Shaping a nanobody against a FabA/FabZ dehydratase

The target is a FabA/FabZ beta-hydroxyacyl-(acyl-carrier-protein) dehydratase from Flavobacteriia, an enzyme of fatty acid synthesis. All structures and binding effects here are computed, not measured.

Target sequence: MLISKENITSIIPQRAPFVMIDSLLDANETGFNTEFKITADNLFLDNGILSESSLIENIAQTCAAGFGYLNSLIEGGEPKLGFIGAVTQVQVIESAKLNDVIETAVQILSTFDTIHLVEGTAKSNGTVLLSCQMKIVLA

Starting nanobody: QVQLVESGGGLVQAGGSLRLSCAASGFTGGLNIVAWYRQAPGKEREWVAAILIGIDAPKYADSVKGRFTISRDNAKNTVYLQMNSLKPEDTAVYYCYVQQAGVYWGQGTQVTVSA

The two are predicted to dock like this:
């Protein structure tokens, strides 16, 4: 575990109650991994179900945490701002539910200058829920 | 250039009402989350109210439920906070928060509720 739930806002710009990741488990030049427990107080739940857009947000925040962590090692400073230039190849398999533990993996596919192409996969209990690609633009 | 500009703050007596506005400009596309936070002197910034895309009902912190109403005008890209039955403990700087591809904050507007 690299960054715990209580410290996650040190590396991402999102704030409670809109934080959609708990812990950063791993981050390196090839990818990132996070974990997130869906609890009853989650504002994104609608009748106990987390939508595809909420899982895309979870993947986006995993990217923010991973890049934020790696940047903090080099500069020793605060997270840099990034944004999503595009979300493509969205494949929805299943919705996430209350009490699910979402395990999200991001793989960096290529990098050109400040632009990173990544593939994100959200899983629960070994089952893929959603996958997509994202273009992440770092400041 | 992305910009959030809050307005509508001021001084009001307890029991009174104010309506805050947040004009959002420079965004290319829809807003995923629109929200209000507040920060009282010497305290941490705290969440007040939100509208989340894909969720029908607005969300509120327990301390403001039944008194505050968040709304938005998508045509004007403007978010509102109607604050009724104001109490001295509602005194704070109120910040607009918008999430699209990134996170954006306004500069804040002061609300002061006198006893």
């Amino acid at each position: 575990m690299l960054i715990s739930k209580e410290n996650i806002t040190s590396i991402i710009p999102q704030r409670a109650p809109f934080v959609m990741i708990d812990s950063l488990l791993d981050a390196n030049e090839t990818g990132f991994n996070t974990e997130f427990k869906i609890t009853a107080d989650n504002l994104f739940l609608d009748n106990g179900i987390l939508s595809e857009s909420s899982l895309i947000e979870n993947i986006a925040q995993t990217c923010a945490a991973g890049f934020g962590y790696l940047n903090s090692l080099i500069e020793g400073g605060e997270p840099k701002l990034g944004f999503i230039g595009a979300v493509t190849q969205v494949q929805v398999i299943e919705s996430a539910k209350l009490n699910d533990v979402i395990e999200t993996a991001v793989q960096i596919l290529s990098t050109f200058d400040t632009i990173h192409l990544v593939e994100g996969t959200a899983k629960s209990n070994g089952t893929v829920l959603l996958s997509c690609q994202m273009k992440i633009v770092l400041a | 250039q992305v910009q959030l500009v809050e307005s509508g703050g001021g001084l009001v007596q307890a029991g009174g009402s104010l309506r805050l506005s947040c004009a959002a400009s420079g965004f290319t596309g829809g807003l995923n989350i629109v929200a209000w936070y507040r920060q009282a002197p010497g305290k941490e910034r705290e969440w007040v109210a939100a509208i989340l895309i894909g969720i029908d009902a607005p969300k509120y912190a327990d301390s403001v439920k039944g008194r505050f109403t968040i709304s938005r005008d998508n045509a004007k890209n403007t978010v509102y906070l109607q604050m009724n039955s104001l109490k001295p403990e509602d005194t704070a700087v109120y910040y607009c928060y918008v999430q699209q591809a990134g996170v954006y904050w306004g500069q804040g507007t002061q609300v002061t509720v006198s006893a």

The site spans target loops around P13 to F18 and L43 to F44, a helix bearing E57, and a strand bearing F83 and I84. Numbering runs sequentially along each chain rather than by an antibody scheme. Each step makes replacements in the incumbent, the best binder so far, and is compared with it.

Step 1. Does the A35Y/I55L/Y97H variant lose or gain affinity?

Result: It is predicted to lose a great deal. In the starting binder, A35 and Y97 rest against target F18, and I55 against target F44. The variant has no reliable pose, so contacts cannot explain the loss, though tyrosine may be too large for the space at 35.

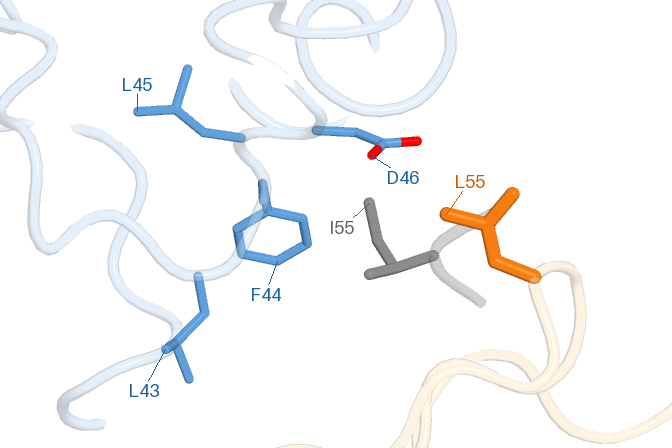
I55L is shown near target L43 and F44, with the variant laid onto the earlier pose, the old side chain gray, the new one orange and target residues blue. Only one of the repeated predictions is pictured each time, with dashes for its possible hydrogen bonds; the text follows the consensus of the predictions, so the two can differ.

Step 2. True or false: with K59M/Y97D, the binder no longer binds as well as the incumbent.

Result: True, it is predicted to bind less well. The pose shifts, and binder position 59 moves from target L43 to F18 and F44. Binder Y97 lay against target F18, whereas D97 finds no lasting partner; a small charged group is probably a poor neighbor for that ring. Framework Y37 also loses its hydrogen bond to the target A16 backbone.

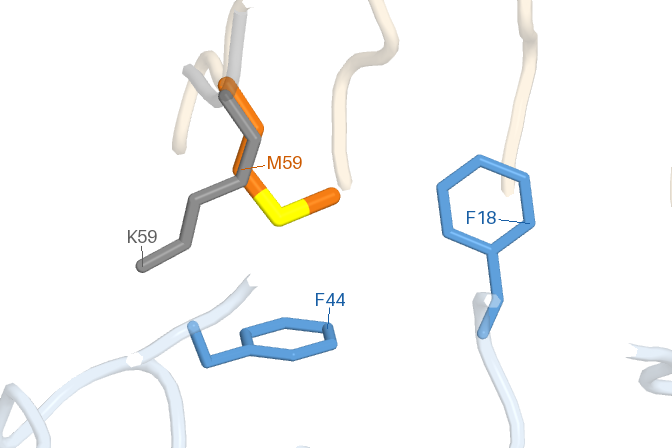
K59M is shown with target F18 and F44, the old binder laid onto the new pose.

Step 3. Would L52V/G102A tighten or loosen the grip on the target?

Result: Loosen it greatly, the prediction says. In CDR2, L52 reaches target L43 and F44, but the shorter valine reaches only F44. In CDR3, A102 merely grazes target G82 and F83, much as glycine grazed G82. Thinner hydrophobic packing at 52 is a plausible cause.

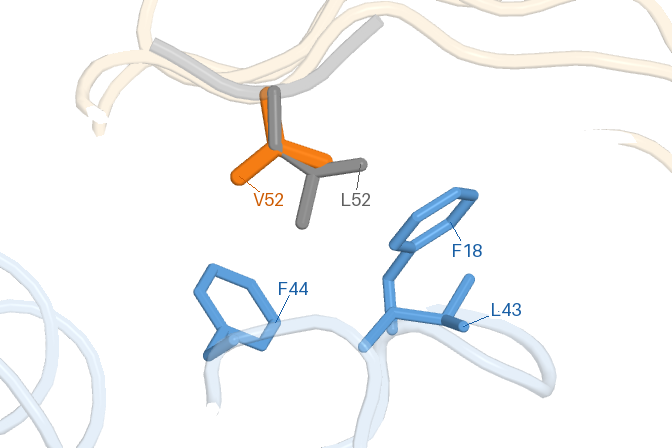
L52V is shown with target F18, L43 and F44.

Step 4. What would you anticipate from I33V/I55V/A101L?

Result: A predicted improvement, making this the incumbent. Binder V33 keeps target F18 and F44, and V55 keeps F44. In CDR3, A101 met only target F83 and I84; leucine adds A60, A64, G82 and I136, plus a backbone hydrogen bond to Q14. Binder N32 also gains a hydrogen bond to target E57. Filling the hydrophobic pocket between helix and strands likely helps, though the replacements are not separated.

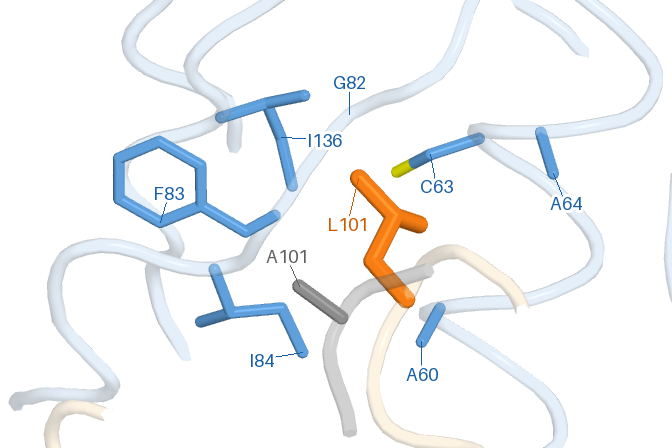
A101L is shown with target A60, A64, F83, I84 and I136, the old binder laid onto the new pose.

Step 5. Does V55T/Y97F lose or gain affinity relative to the incumbent?

Result: It loses affinity in the model. Threonine resembles valine in shape but swaps a methyl for a hydroxyl, and binder position 55 lets go of target F44. Binder F97 still lies against target F18, without the tyrosine hydroxyl. Either change in polarity could be responsible.

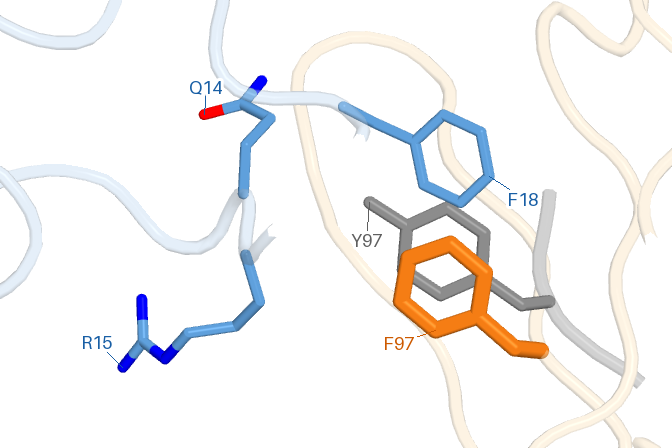
Y97F is shown with target Q14, R15 and F18.

Step 6. True or false: L101F/G102T leaves the binder holding the target less well.

Result: False; it is predicted to bind better and becomes the incumbent. Binder F101 keeps the bond to target Q14 and all of leucine's packing partners except A60. Binder G102 had a backbone hydrogen bond with target G82, while T102 only brushes P13, Q14 and G82. The contacts do not explain the gain, although a broad ring may fill the pocket more snugly.

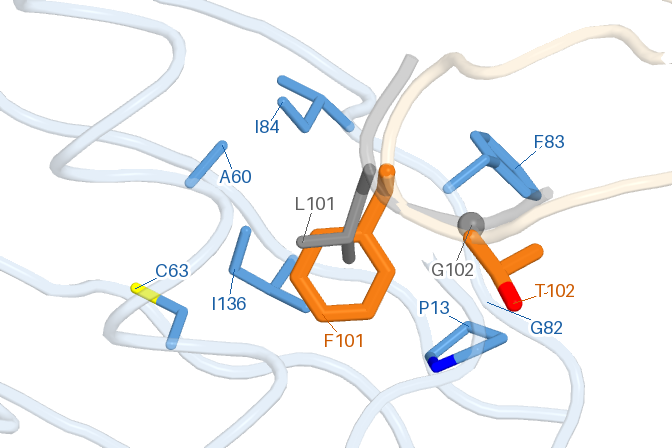
L101F/G102T is shown with target P13, G82, F83, I84 and I136.

Step 7. Would A50L/F101M tighten or loosen the grip?

Result: Loosen it sharply, by prediction. Flexible M101 picks up target C63 but gives up F83 and I84. Binder L50 touches target F18 as alanine did, yet L52 loses that ring and Y37 loses its bond to target A16. Crowding around F18 and poorer contact with the strand may both contribute.

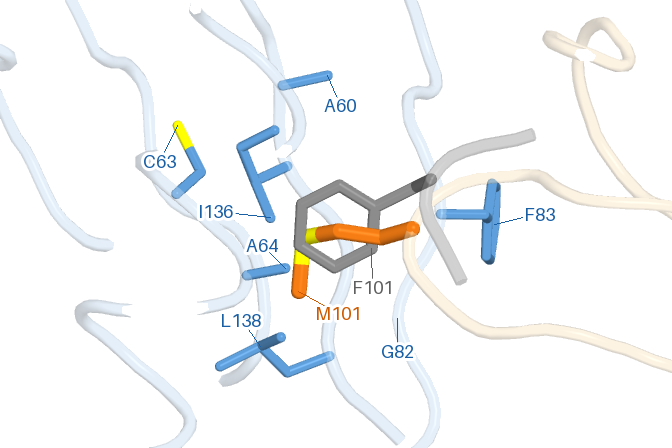
F101M is shown with target C63, A64, G82, F83 and I136.

Step 8. If you tried Y97H/F101I/T102I, what would you expect?

Result: A large predicted decline. Binder Y97 both leans on target F18 and hydrogen-bonds to the R15 backbone; the smaller histidine loses the bond and hardly reaches F18. Binder I101 stays in the pocket but drops target G82. Fresh packing by I102 against target P13, L81 and G82 apparently does not compensate.

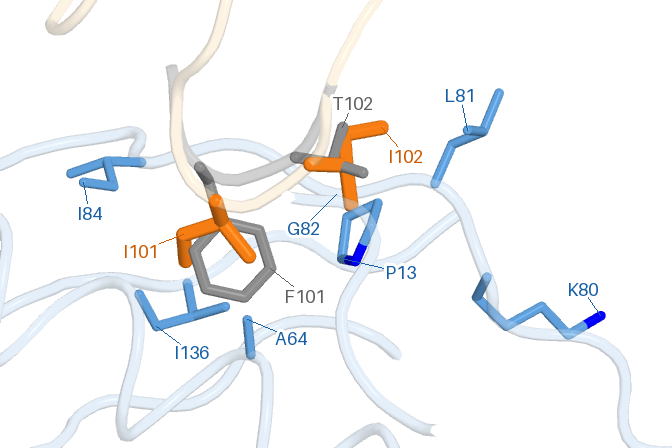
F101I/T102I is shown with target P13, A64, L81, G82 and I84.

Step 9. Does N32F/Y104L lose or gain affinity?

Result: Neither, as modelled, so the incumbent stays. In CDR1, F32 trades asparagine's hydrogen bond to target E57 for packing against I56 and E57, perhaps an even exchange. Neither tyrosine nor leucine at binder position 104 holds a lasting contact.

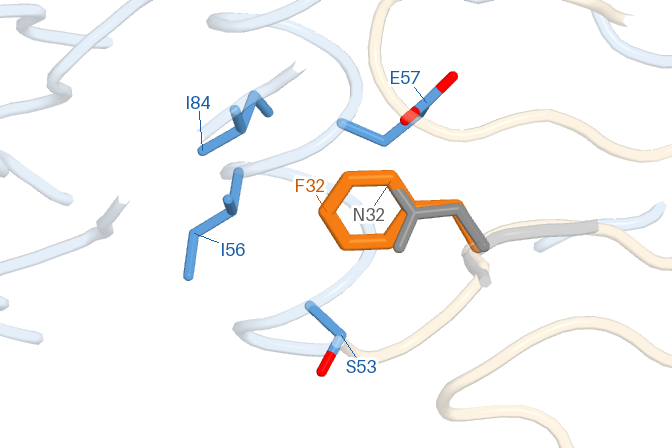
N32F is shown with target S53, I56, E57 and I84.

Step 10. True or false: with N32T/F101N, binding falls below the incumbent's.

Result: True, predicted binding is weaker. Binder T32 leaves target E57 for F44. Binder N101 keeps only target F83 and I84, losing A64, G82, I136 and the bond to Q14. A small polar amide probably suits this greasy pocket poorly.

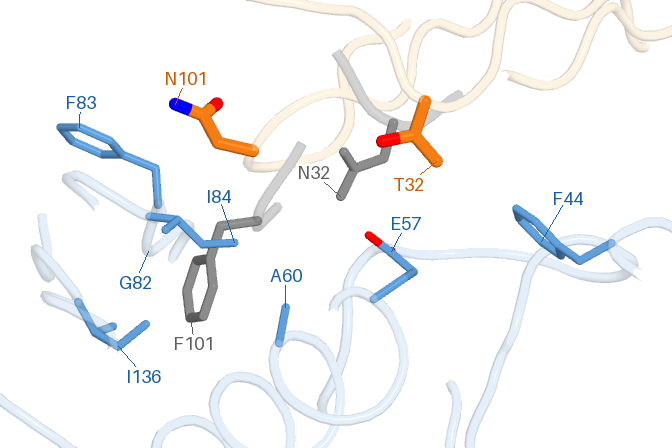
N32T/F101N is shown with target F44, E57, F83, I84 and I136.

Step 11. Would A35V/Y104F tighten or loosen the grip?

Result: Tighten it, in the model, and this becomes the incumbent. Binder V35 offers target F18 a little more hydrophobic surface than alanine. Binder F104 settles against target F83, where tyrosine had no stable contact, and V2 joins it. In CDR1, T28 and G29 gain hydrogen bonds to the target backbone at G85 and I84. This hold on the strand seems to outweigh the loss of bonds from binder Y37 and Y97 to target A16 and R15.

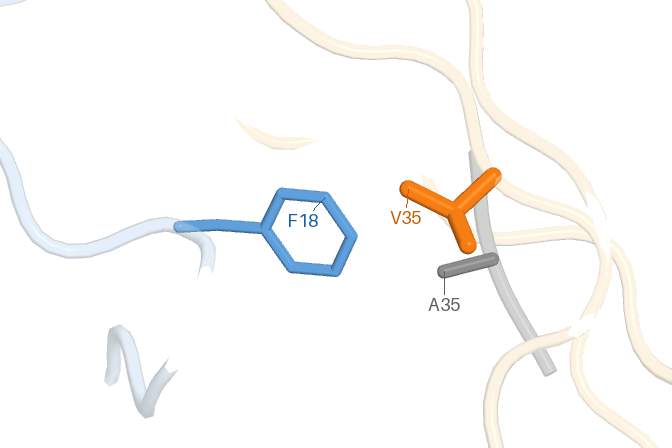
A35V is shown with target F18.

Step 12. What outcome would you anticipate from N32Y/Q99L/V103Y?

Result: A steep predicted decline. Binder Q99 hydrogen-bonds to target E57 and the F18 backbone; leucine can only lie against F18. Binder Y32 also leaves target E57, turning to V87, and Y103 keeps target P13 but loses Q14. Stripping both of these polar partners from the glutamate may be costly.

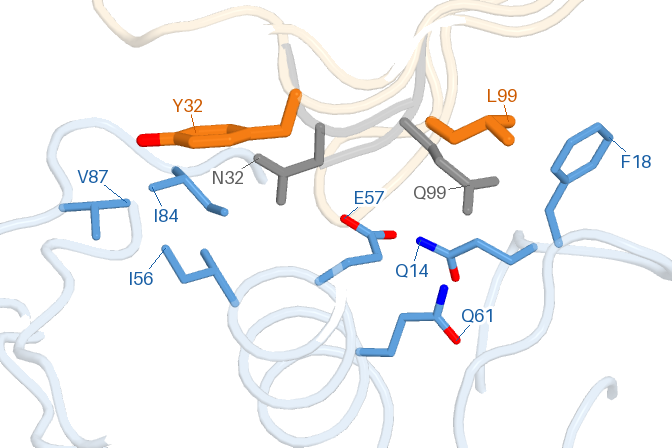
N32Y/Q99L is shown with target Q14, F18, E57 and V87.

Step 13. Does V55T/T102P lose or gain affinity?

Result: It is predicted to lose heavily, and no dependable pose emerges. In the incumbent, V55 touches target F44, while T102 now sits against target P13 and G82 and hydrogen-bonds to the G82 backbone. Proline lacks both a hydroxyl and a backbone NH and could distort CDR3, but that is conjecture.

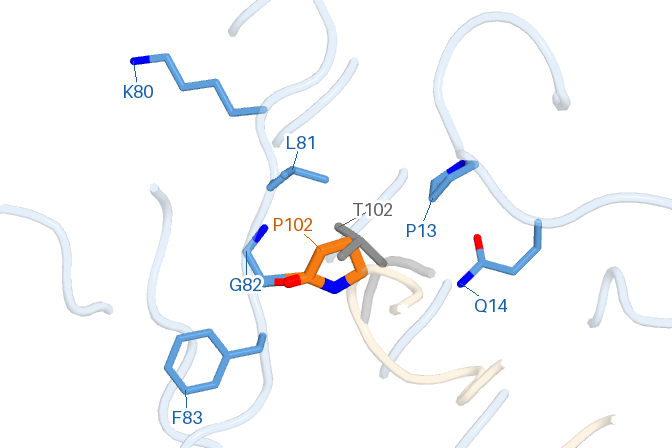
T102P is shown with target P13, Q14, G82 and F83.

Step 14. True or false: with G29Y/V33M/T102E, the binder no longer matches the incumbent.

Result: True, it is expected to bind far less well. Binder Y29 lies against target I84, A86 and V87 but forfeits glycine's backbone bond with I84. Binder M33 keeps valine's partners, and E102 keeps the bond to target G82 while exchanging P13 for L81. Bulk at 29 may prevent CDR1 from pairing closely with the strand.

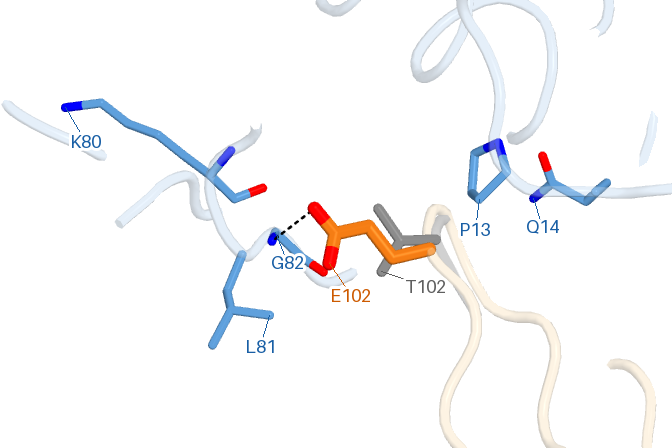
T102E is shown with target P13, K80, L81 and G82.

Step 15. Would G54F/Q99R tighten or loosen the grip?

Result: Loosen it markedly, according to the model. Binder G54 only skims the target, whereas F54 presses against target I56, E57, A60, I84 and V87. Binder R99 lies by target P13 and Q14, losing glutamine's hydrogen bonds and forming no salt bridge with E57. The pose shifts and CDR1 loses its bonds to the strand, so the new packing seems to cost more than it brings.

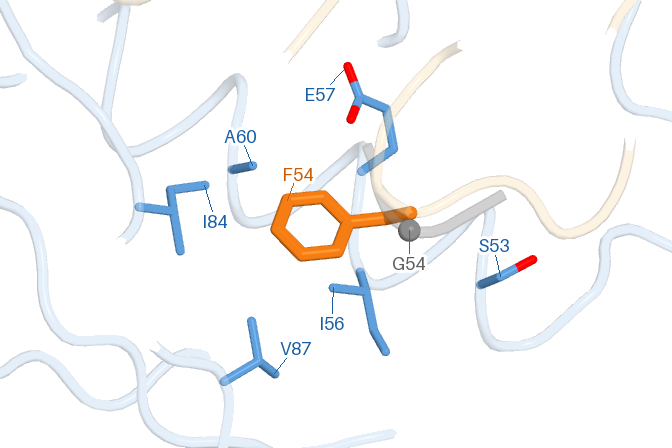
G54F is shown with target S53, I56, E57, I84 and V87, the old binder laid onto the new pose.

Step 16. If you tried V33N/Y97F, what would you expect?

Result: A large decline in predicted binding. Binder N33 gains a hydrogen bond to target E57 and keeps F44, but loses F18. Binder Y97 only grazes target Q14 in the incumbent, and F97 has no lasting contact. The CDR1 bonds to the strand disappear too. An amide likely fits poorly beside the two target rings.

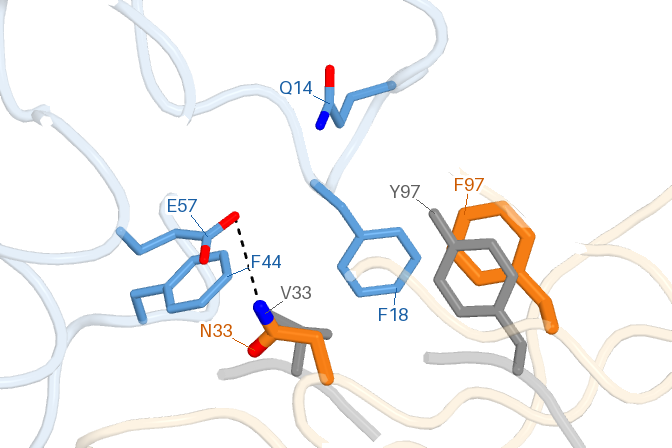
V33N/Y97F is shown with target Q14, F18, F44 and E57.

Step 17. Does G54A/Q100N/T102D lose or gain affinity?

Result: It loses predicted affinity. Binder A54 just brushes target S53. The shorter N100 keeps glutamine's bond to the target I84 backbone but no longer reaches F83. Binder D102 keeps the bond to target G82 without threonine's packing against P13 and G82. The hydrogen bonds apparently need the surrounding nonpolar contact as well.

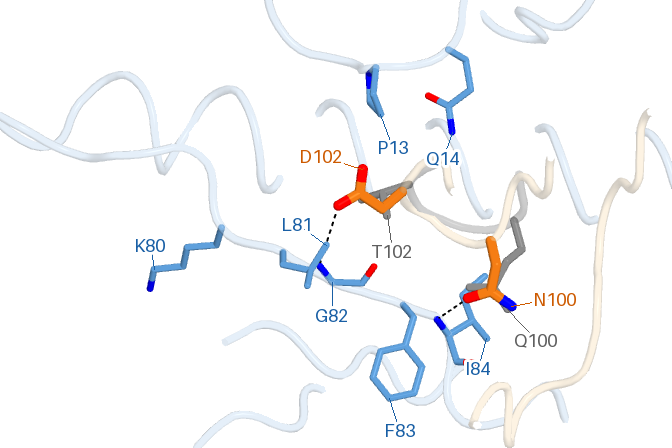
Q100N/T102D is shown with target P13, G82, F83 and I84.

The best design overall comes from step 11 and carries I33V/A35V/I55V/A101F/G102T/Y104F. It is predicted to bind far better than the start, with a confidently modelled interface.

Final nanobody: QVQLVESGGGLVQAGGSLRLSCAASGFTGGLNVVVWYRQAPGKEREWVAAILIGVDAPKYADSVKGRFTISRDNAKNTVYLQMNSLKPEDTAVYYCYVQQFTVFWGQGTQVTVSA

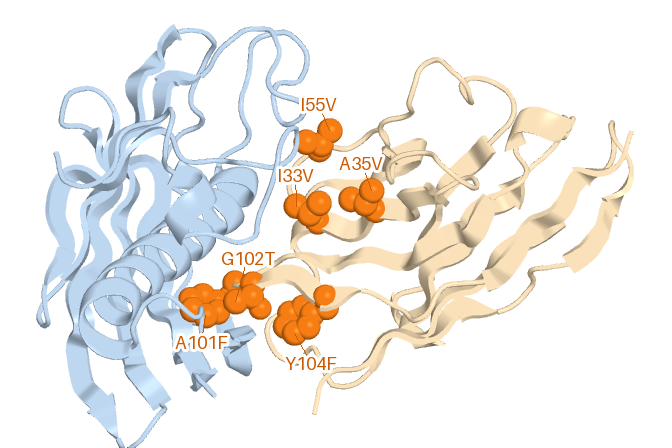
The whole final complex is shown with the target pale blue, the binder pale orange and side chains that differ from the start as orange spheres.

What does this target want from a binder? Every step combines replacements, so single-position lessons are inferences. The predictions favor a large hydrophobe at binder position 101, with phenylalanine in the best design filling the pocket lined by target C63, A64, F67, F83, I84, I136 and L138. They favor nonpolar cover for target F18, L43 and F44, supplied by binder V33, V35, Y37, W47, A50, L52 and V55.

Along the target strand from G82 to G85, they favor hydrogen bonds from binder T28, G29, Q100 and T102, with V2 and F104 against target F83. Binder Q99 provides polar links to target E57 and the F18 backbone, and V103 rests on target P13 and Q14. Binder position 32 seems more forgiving, with either asparagine or phenylalanine beside target E57.

The predictions disfavor variants with polar side chains at binder positions 33, 55 or 101, large ones at 29, 35, 50 or 54, shorter ones at 52 or 100, proline or an acid at 102, or any of the tested replacements for Y97 and Q99.